# Fitting an antibody Fv to a GyrI-like protein

This site posed a problem of mixed chemistry: covering exposed aromatic rings and prolines while satisfying the carboxylates and amides among them. The target was a bacterial GyrI-like small molecule binding protein, and the binder an antibody Fv. All structures and binding outcomes here came from computer prediction, not experiment.

Target: MIFKKIEKVAQAACVFHKGSYDNIGEAYAHLFKWIEDNNLIPADNPRESYIDGIWNKEDESDWLTEIQIPVKKKN

Starting design: VH: QVQLQESGPGLVAPSQSLSITCTVSGFSLTSYSVNWVRQPPGKGLEWLGMINPVGYAGYNSALKSRLSISKDNSKSQVFLKMNSLHTDDTARYYCARDYFLAPEYWGQGTTLTVSS VL: DIVLTQSPASLSASVGETVTITCRASGNVYYMLAWYQQKQGKSPQLLVYSAYLLADGVPSRFSGSGSGTQYSLKINSLQPEDFGSYYCQHSLRMPFTFGGGTKLEIK

A model of the two together, with the target as the first chain:
Amino acid sequence: MIFKKIEKVAQAACVFHKGSYDNIGEAYAHLFKWIEDNNLIPADNPRESYIDGIWNKEDESDWLTEIQIPVKKKN
Amino acid sequence: QVQLQESGPGLVAPSQSLSITCTVSGFSLTSYSVNWVRQPPGKGLEWLGMINPVGYAGYNSALKSRLSISKDNSKSQVFLKMNSLHTDDTARYYCARDYFLAPEYWGQGTTLTVSS
Amino acid sequence: DIVLTQSPASLSASVGETVTITCRASGNVYYMLAWYQQKQGKSPQLLVYSAYLLADGVPSRFSGSGSGTQYSLKINSLQPEDFGSYYCQHSLRMPFTFGGGTKLEIK
């Protein structure tokens, strides 16, 4: 997970979820914990990028999704 | 503006099949998941299932043998099909768009009555 | 499946009171818990997501808290428009089940 702040660019918390979409909530839980630990809150809708899935991987355990949550300082 | 609207048959006989259409506007089905939720008269909310941007559907464990969720991205429509209806399936059926895995934008729902 | 048990099932309170509704999960949901308000004859409305983040437009008298298997929705200084039914829902892993609901009535 790579996080950086650039003054005129939105900051985001990101994680990869490997496996079925049934438990993608586990990746969101991890992101929300990180966001809270860093005194941030969500700034906009999450973005999901579907990197590997049924179209290129037979086994659901090999499916890969990136989740990005834009964030801002908590006030 | 984000909107969802359910349309269905209203009245269906037991043992028949249900088909309900959720028509959406203001967002793309390739970007957001849509959930199906029902509520029997005077009772609580029951999650039925959902379909995600890439077409993967997940289902309520107790109902999964009778449920099918699909969509047509180009028509902005999500479909709920339920087979082998019982009178216990009488309920108001909602579709709703997610916000951080929590349904935020809900349709008004459509009532299904299962009766002879 | 993770089962959510809400308590109380019904509650009577007066305008201006503070009330707390609880949701107990049969397994840890790691803050992936939402709260909804439903007024008679209307669709549910999201109040809280991720256990304690308020949805847009929700008054600050609503707050969510909890961790692990125990979560709460608190409503400070009840207003006439707050009476209705309240539901919790988890989104840790499918199925994304709801609690049984809590009916909040005016005393």

Binder residues are marked HC (heavy chain) or LC (light chain) and numbered sequentially along each chain; unmarked residues are the target's. Each variant was built on and compared with the reference, the best design up to that point.

## Variant 1

Glycine in place of HC Phe100, with glutamate in place of LC Tyr52, lowered predicted affinity. The CDR-H3 phenyl ring had packed against Tyr28, Phe32, Pro42, Asn45, Pro46 and Ile69; glycine only grazed Asn45 and Pro46. The CDR-L2 glutamate lost tyrosine's contact with Glu36, possibly through charge repulsion, and the pose shifted.

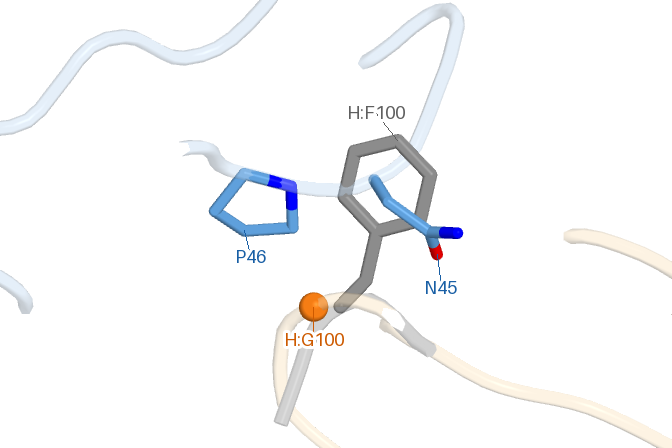
Glycine replaces HC Phe100 near Asn45 and Pro46, with the old side chain gray, the new residue orange and the target blue. Throughout, dashed lines are the polar contacts of just the one model drawn; a bond that most other predictions lack is treated as absent in the text.

## Variant 2

With methionine in place of HC Phe100 and tryptophan in place of LC Tyr30, predicted binding held. Methionine kept Phe32, Pro42, Pro46 and Ile69 covered, suggesting that a long, flexible hydrophobe could stand in for the ring. In CDR-L1, tryptophan merely brushed Ala29, as tyrosine had.

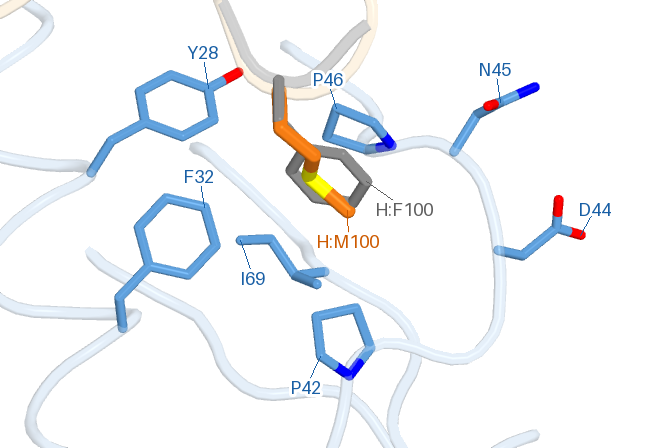
Methionine replaces HC Phe100 near Tyr28, Phe32, Pro42 and Pro46.

## Variant 3

The variant with arginine in place of HC Tyr56 and leucine in place of LC Tyr30 was predicted to bind far less favorably. The CDR-H2 tyrosine had hydrogen-bonded to Ser20 and Asp22 and packed against Tyr21, Asp22 and Trp63. Arginine offered only a salt bridge to Asp22, and nearby HC Val54 lost Tyr21 and Trp55. Leucine's new packing on Ala29 and Lys33 apparently could not compensate.

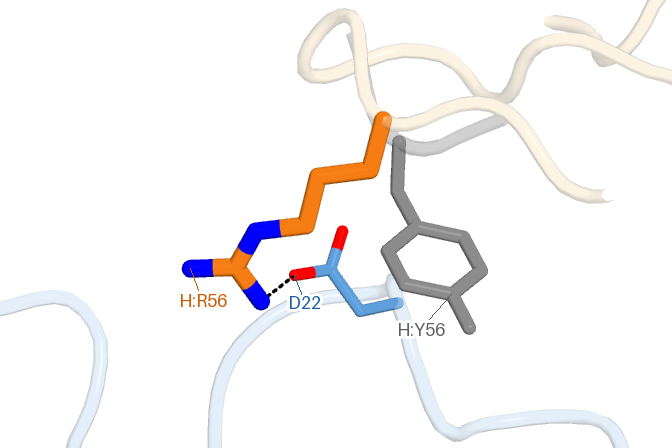
Arginine replaces HC Tyr56 beside Asp22.

## Variant 4

Phenylalanine in place of HC Tyr32, asparagine in place of HC Tyr99 and tyrosine in place of LC Phe96 improved predicted affinity, giving a new reference. The hydrogen bond to Asn45 passed from HC Tyr32 in CDR-H1 to HC Asn99 in CDR-H3, whose amide suited another amide. LC Tyr96, in CDR-L3, lightly touched Tyr21, Asp22 and Ile24. HC Phe100 traded Phe32, Pro42 and Asn45 for Glu48, while HC Leu101 picked up Phe32 and Pro46. No single substitution could be credited.

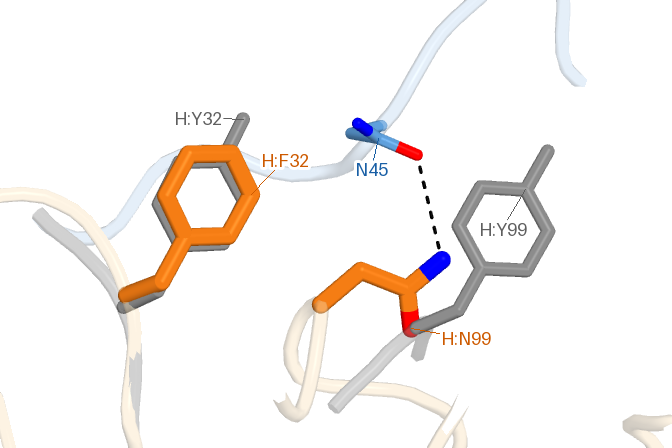
Asparagine replaces HC Tyr99 and phenylalanine replaces HC Tyr32 around Asn45.

## Variant 5

For leucine in place of HC Asn99, leucine in place of LC Arg93 and asparagine in place of LC Met94, modelled binding worsened sharply. HC Leu99 had no side-chain group to hydrogen-bond with Asn45. In CDR-L3, leucine moved from arginine's partner Asn23 to Glu26, and asparagine bonded to the Asp22 backbone without methionine's packing. The pose shifted, breaking HC Tyr56's bond to Asp22.

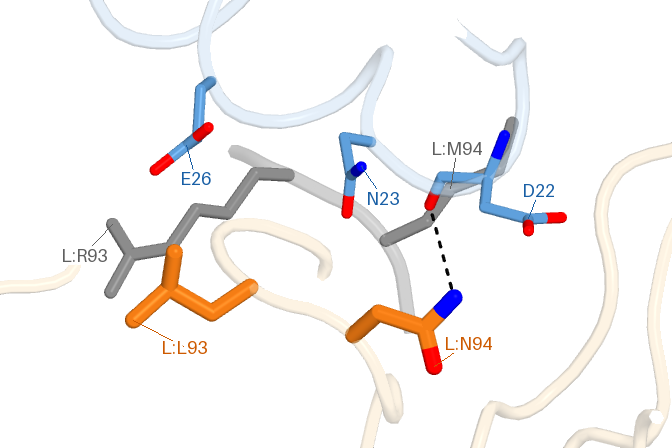
Asparagine replaces LC Met94 and leucine replaces LC Arg93 near Asp22, Asn23 and Glu26.

## Variant 6

The variant with arginine in place of HC Asn99 and glutamine in place of LC Tyr96 was computed to bind less favorably. Arginine still hydrogen-bonded to Asn45 but no longer packed there, and glutamine made no lasting contact. HC Phe100 returned to Phe32 and Pro42, displacing HC Leu101 from Phe32. The hydrogen bond alone seemed insufficient.

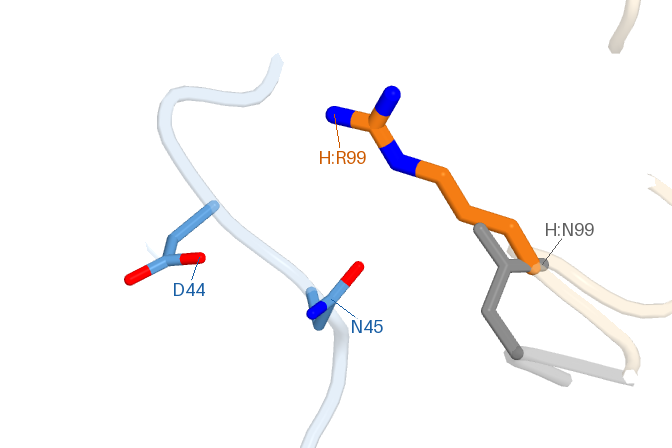
Arginine replaces HC Asn99 near Asp44 and Asn45.

## Variant 7

Methionine in place of HC Tyr56, with phenylalanine in place of LC Met94, caused a steep decline in predicted affinity. Methionine packed on Tyr21, Tyr50 and Trp63 but lost the Asp22 hydrogen bond, while phenylalanine touched Tyr21 and Asp22 without the old backbone bond. The pose shifted and HC Asn99's bond to Asn45 broke. Nonpolar contact apparently made a poor replacement for this polar anchoring.

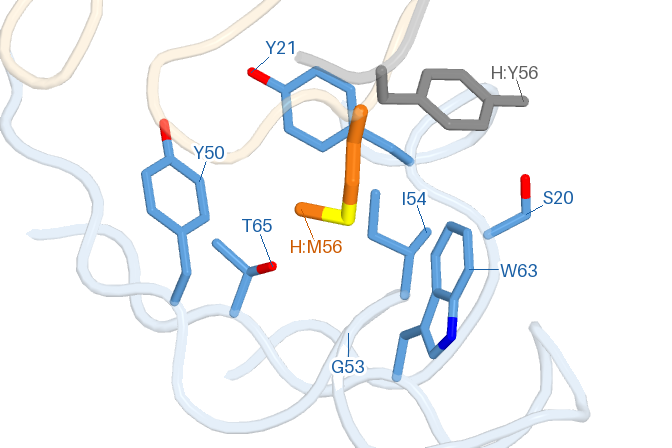
Methionine replaces HC Tyr56 among Tyr21, Tyr50 and Trp63.

## Variant 8

With tyrosine in place of HC Asn99 and phenylalanine in place of LC Tyr96, predicted binding worsened. Tyrosine packed on Asn45 without hydrogen bonding, and phenylalanine grazed only Asp22. These reversions left HC Phe32 as the only change from the start, so it alone did not explain variant 4's gain.

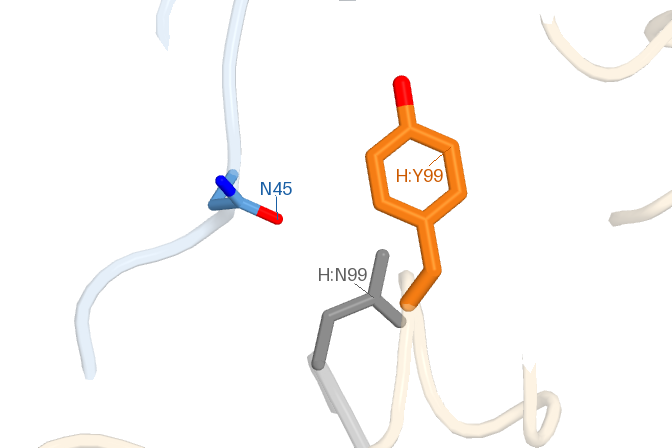
Tyrosine replaces HC Asn99 beside Asn45.

## Variant 9

The variant with tryptophan in place of HC Tyr56 and lysine in place of HC Asn99 was predicted to bind about as favorably as the reference. Tryptophan preserved the packing on Tyr21, Asp22 and Trp63, while lysine scarcely reached Asn45. Both positions lost their hydrogen bonds, so neither bond seemed indispensable; the larger ring may have compensated.

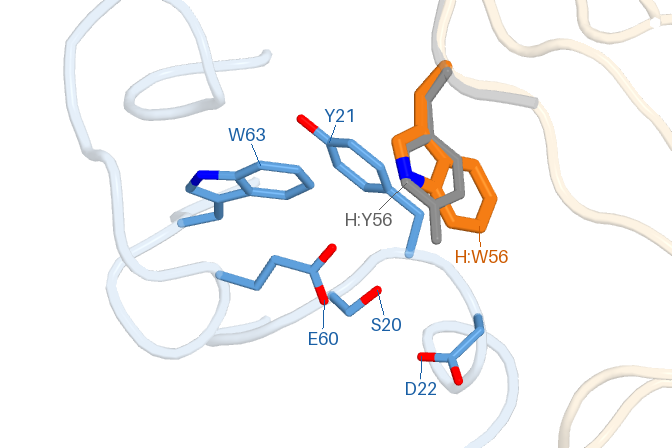
Tryptophan replaces HC Tyr56 near Tyr21, Asp22 and Trp63.

## Variant 10

Threonine in place of HC Phe100, with tryptophan in place of LC Met32, greatly reduced predicted affinity. Threonine still touched Tyr28, Pro46 and Glu48, though with less nonpolar surface to offer. The CDR-L1 tryptophan kept Tyr28 but exchanged Ala29 for Gly25, and CDR-L3 lost packing on Asp22 and Asn23. Underfilling at one position or crowding at the other may have been responsible.

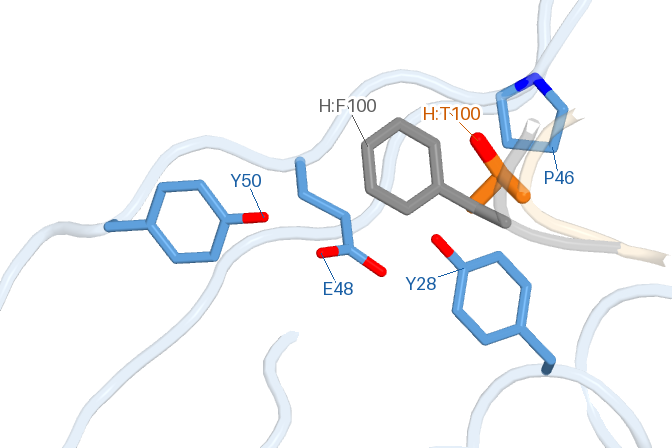
Threonine replaces HC Phe100 near Tyr28, Pro46 and Glu48.

## Variant 11

For asparagine in place of HC Phe32 and histidine in place of LC Arg93, modelled binding held. Asparagine gave up a marginal contact with Asn45. Histidine kept Asn23 and added packing and a hydrogen bond with Glu26, without an evident net benefit.

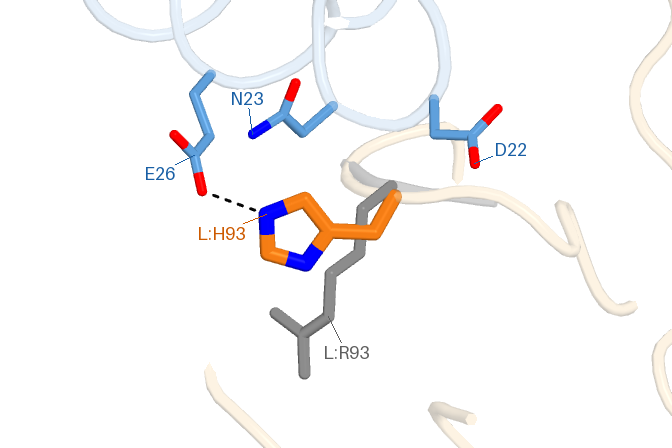
Histidine replaces LC Arg93 near Asn23 and Glu26.

## Variant 12

The variant with arginine in place of HC Tyr56, methionine in place of LC Leu53 and methionine in place of LC Tyr96 was computed to bind less favorably. Arginine packed on Tyr21 and Trp63 but left Asp22 for a salt bridge with Glu60. LC Met53, in CDR-L2, kept Pro42 and traded Phe32 for Ile41, while LC Met96 lost touch with the target. Again, a salt bridge apparently failed to offset the losses.

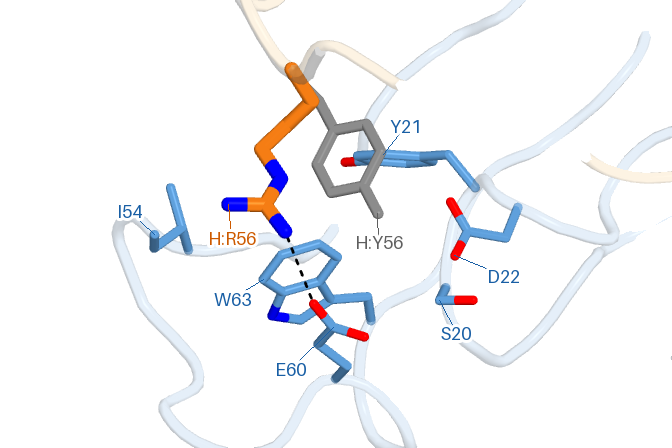
Arginine replaces HC Tyr56 near Tyr21, Glu60 and Trp63.

## Variant 13

Isoleucine in place of both HC Asn52 and LC Tyr30 left predicted affinity about the same. Glancing contacts became real packing, on Tyr21 and Tyr50 from CDR-H2 and on Ala29 from CDR-L1. The contacts did not explain why this brought no gain.

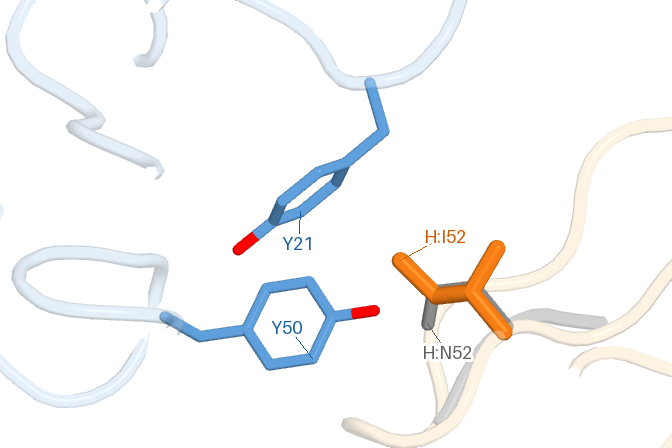
Isoleucine replaces HC Asn52 beside Tyr21 and Tyr50.

## Variant 14

With valine in place of HC Phe100 and glutamine in place of HC Glu104, predicted binding worsened. Valine kept Pro46 and Glu48 but lost Tyr28, probably for lack of reach. Glutamine, also in CDR-H3, dropped a faint contact with Asn45, and HC Asn99 lost its hold there too.

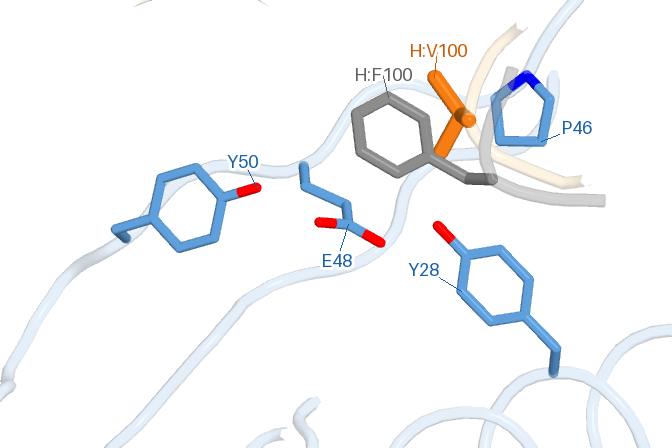
Valine replaces HC Phe100 near Tyr28, Pro46 and Glu48.

## Variant 15

The variant with valine in place of HC Asn99 and histidine in place of HC Phe100 was predicted to bind less favorably. Valine could not hydrogen-bond to Asn45, histidine retained only Pro46, and HC Leu101 left Phe32. A smaller, more polar ring seemed a poor match for this patch.

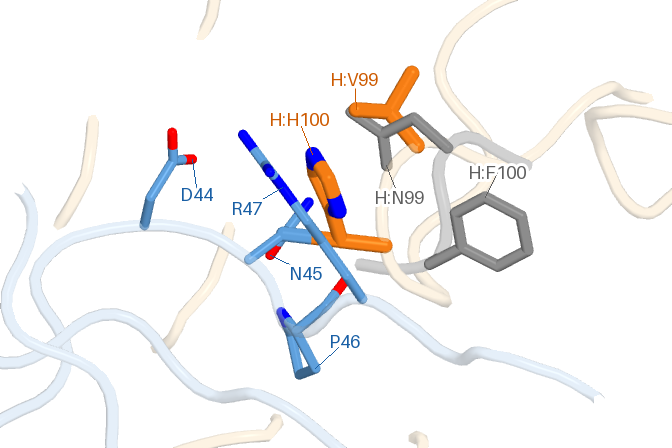
Histidine replaces HC Phe100 and valine replaces HC Asn99 near Asn45 and Pro46.

## Variant 16

Tyrosine in place of LC Arg93, with arginine in place of LC Tyr96, lowered predicted affinity. LC Tyr93 left Asn23 to pack and hydrogen-bond with Glu26. LC Arg96 found no stable partner, and HC Asn99 stopped packing on Asn45. Every variant replacing LC Tyr96 had fared worse, hinting that its light contacts mattered, though it was never changed alone.

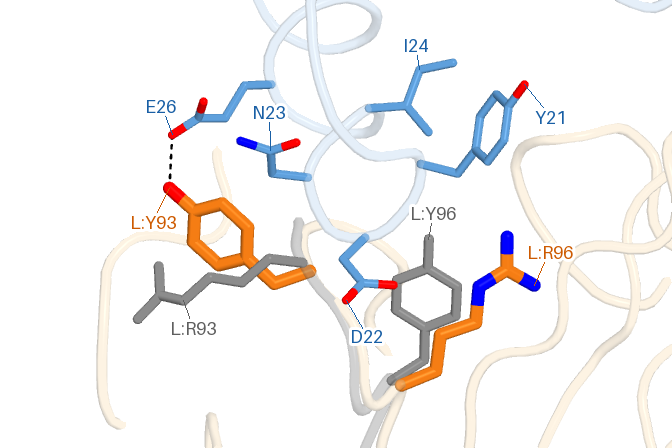
Tyrosine replaces LC Arg93 and arginine replaces LC Tyr96 near Asp22, Asn23 and Glu26.

## Variant 17

For asparagine in place of HC Ser33 and isoleucine in place of LC Leu92, modelled binding improved, and this became the reference. Isoleucine kept leucine's packing on Glu26 and added a backbone-to-backbone hydrogen bond with it, perhaps because β-branching steadied CDR-L3. Neither CDR-H1 residue made lasting target contact, though an indirect contribution remained possible.

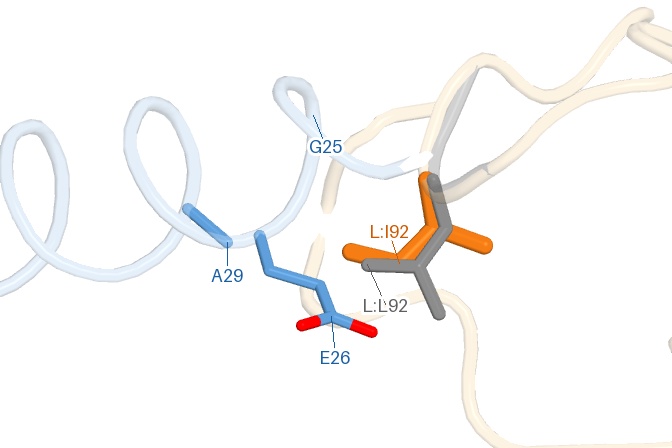
Isoleucine replaces LC Leu92 near Gly25, Glu26 and Ala29.

## Variant 18

The variant with glutamate in place of LC Tyr30 and valine in place of LC Ala51 was computed to bind more favorably and became the reference. Glutamate packed on Ala29, which tyrosine had only brushed; the CDR-L2 valine, like alanine, stayed off the target. Unchanged LC Tyr31 now lay against Ala29, Phe32 and Lys33. Recruiting that ring plausibly explained the gain, since Ala29 packing had not sufficed in variant 13.

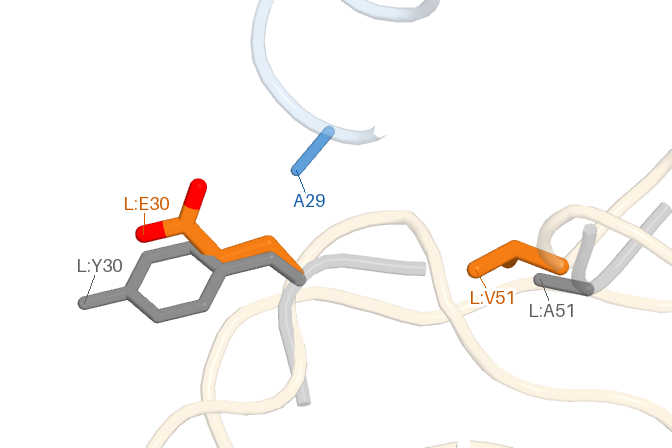
Glutamate replaces LC Tyr30 and valine replaces LC Ala51, with the target's Ala29 shown.

## What the target wanted

The best design was variant 18, which also carried the substitutions of variants 4 and 17. It was predicted to bind far better than the start, with a confidently modelled interface.

Final design: VH: QVQLQESGPGLVAPSQSLSITCTVSGFSLTSFNVNWVRQPPGKGLEWLGMINPVGYAGYNSALKSRLSISKDNSKSQVFLKMNSLHTDDTARYYCARDNFLAPEYWGQGTTLTVSS VL: DIVLTQSPASLSASVGETVTITCRASGNVEYMLAWYQQKQGKSPQLLVYSVYLLADGVPSRFSGSGSGTQYSLKINSLQPEDFGSYYCQHSIRMPYTFGGGTKLEIK

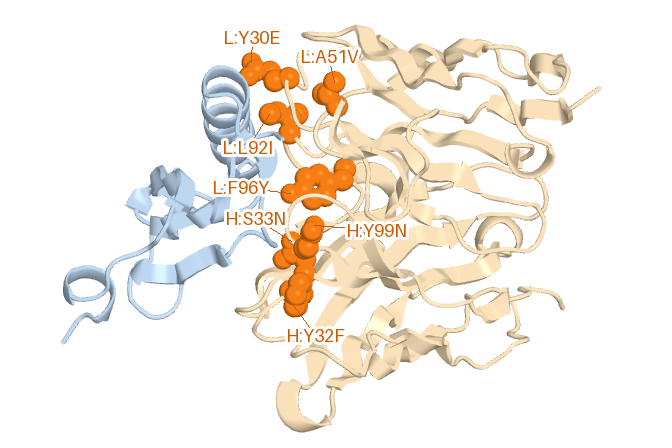
The final complex, with the target pale blue, the binder pale orange and the changed side chains as orange spheres.

The predictions favored a large aromatic at HC 56 against Tyr21, Asp22 and Trp63, with HC Pro53 and HC Val54 on the neighboring aromatic surface. In CDR-H3 they favored asparagine at HC 99 facing Asn45, a sizeable hydrophobe at HC 100 over Pro46, and HC Leu101 against Tyr28 and Phe32.

On the light chain, they favored LC Ile92 and LC Met94 making backbone hydrogen bonds to Glu26 and Asp22, with tyrosine kept at LC 96. LC Tyr31, LC Met32 and LC Leu53 covered the helix around Ala29 and Phe32, and LC Tyr31 also hydrogen-bonded to Glu36.

With the caveat that substitutions were always tested together, the predictions argued against small or polar residues at HC 100, arginine or methionine at HC 56, aliphatic residues at HC 99, and replacing LC Met94 or LC Tyr96.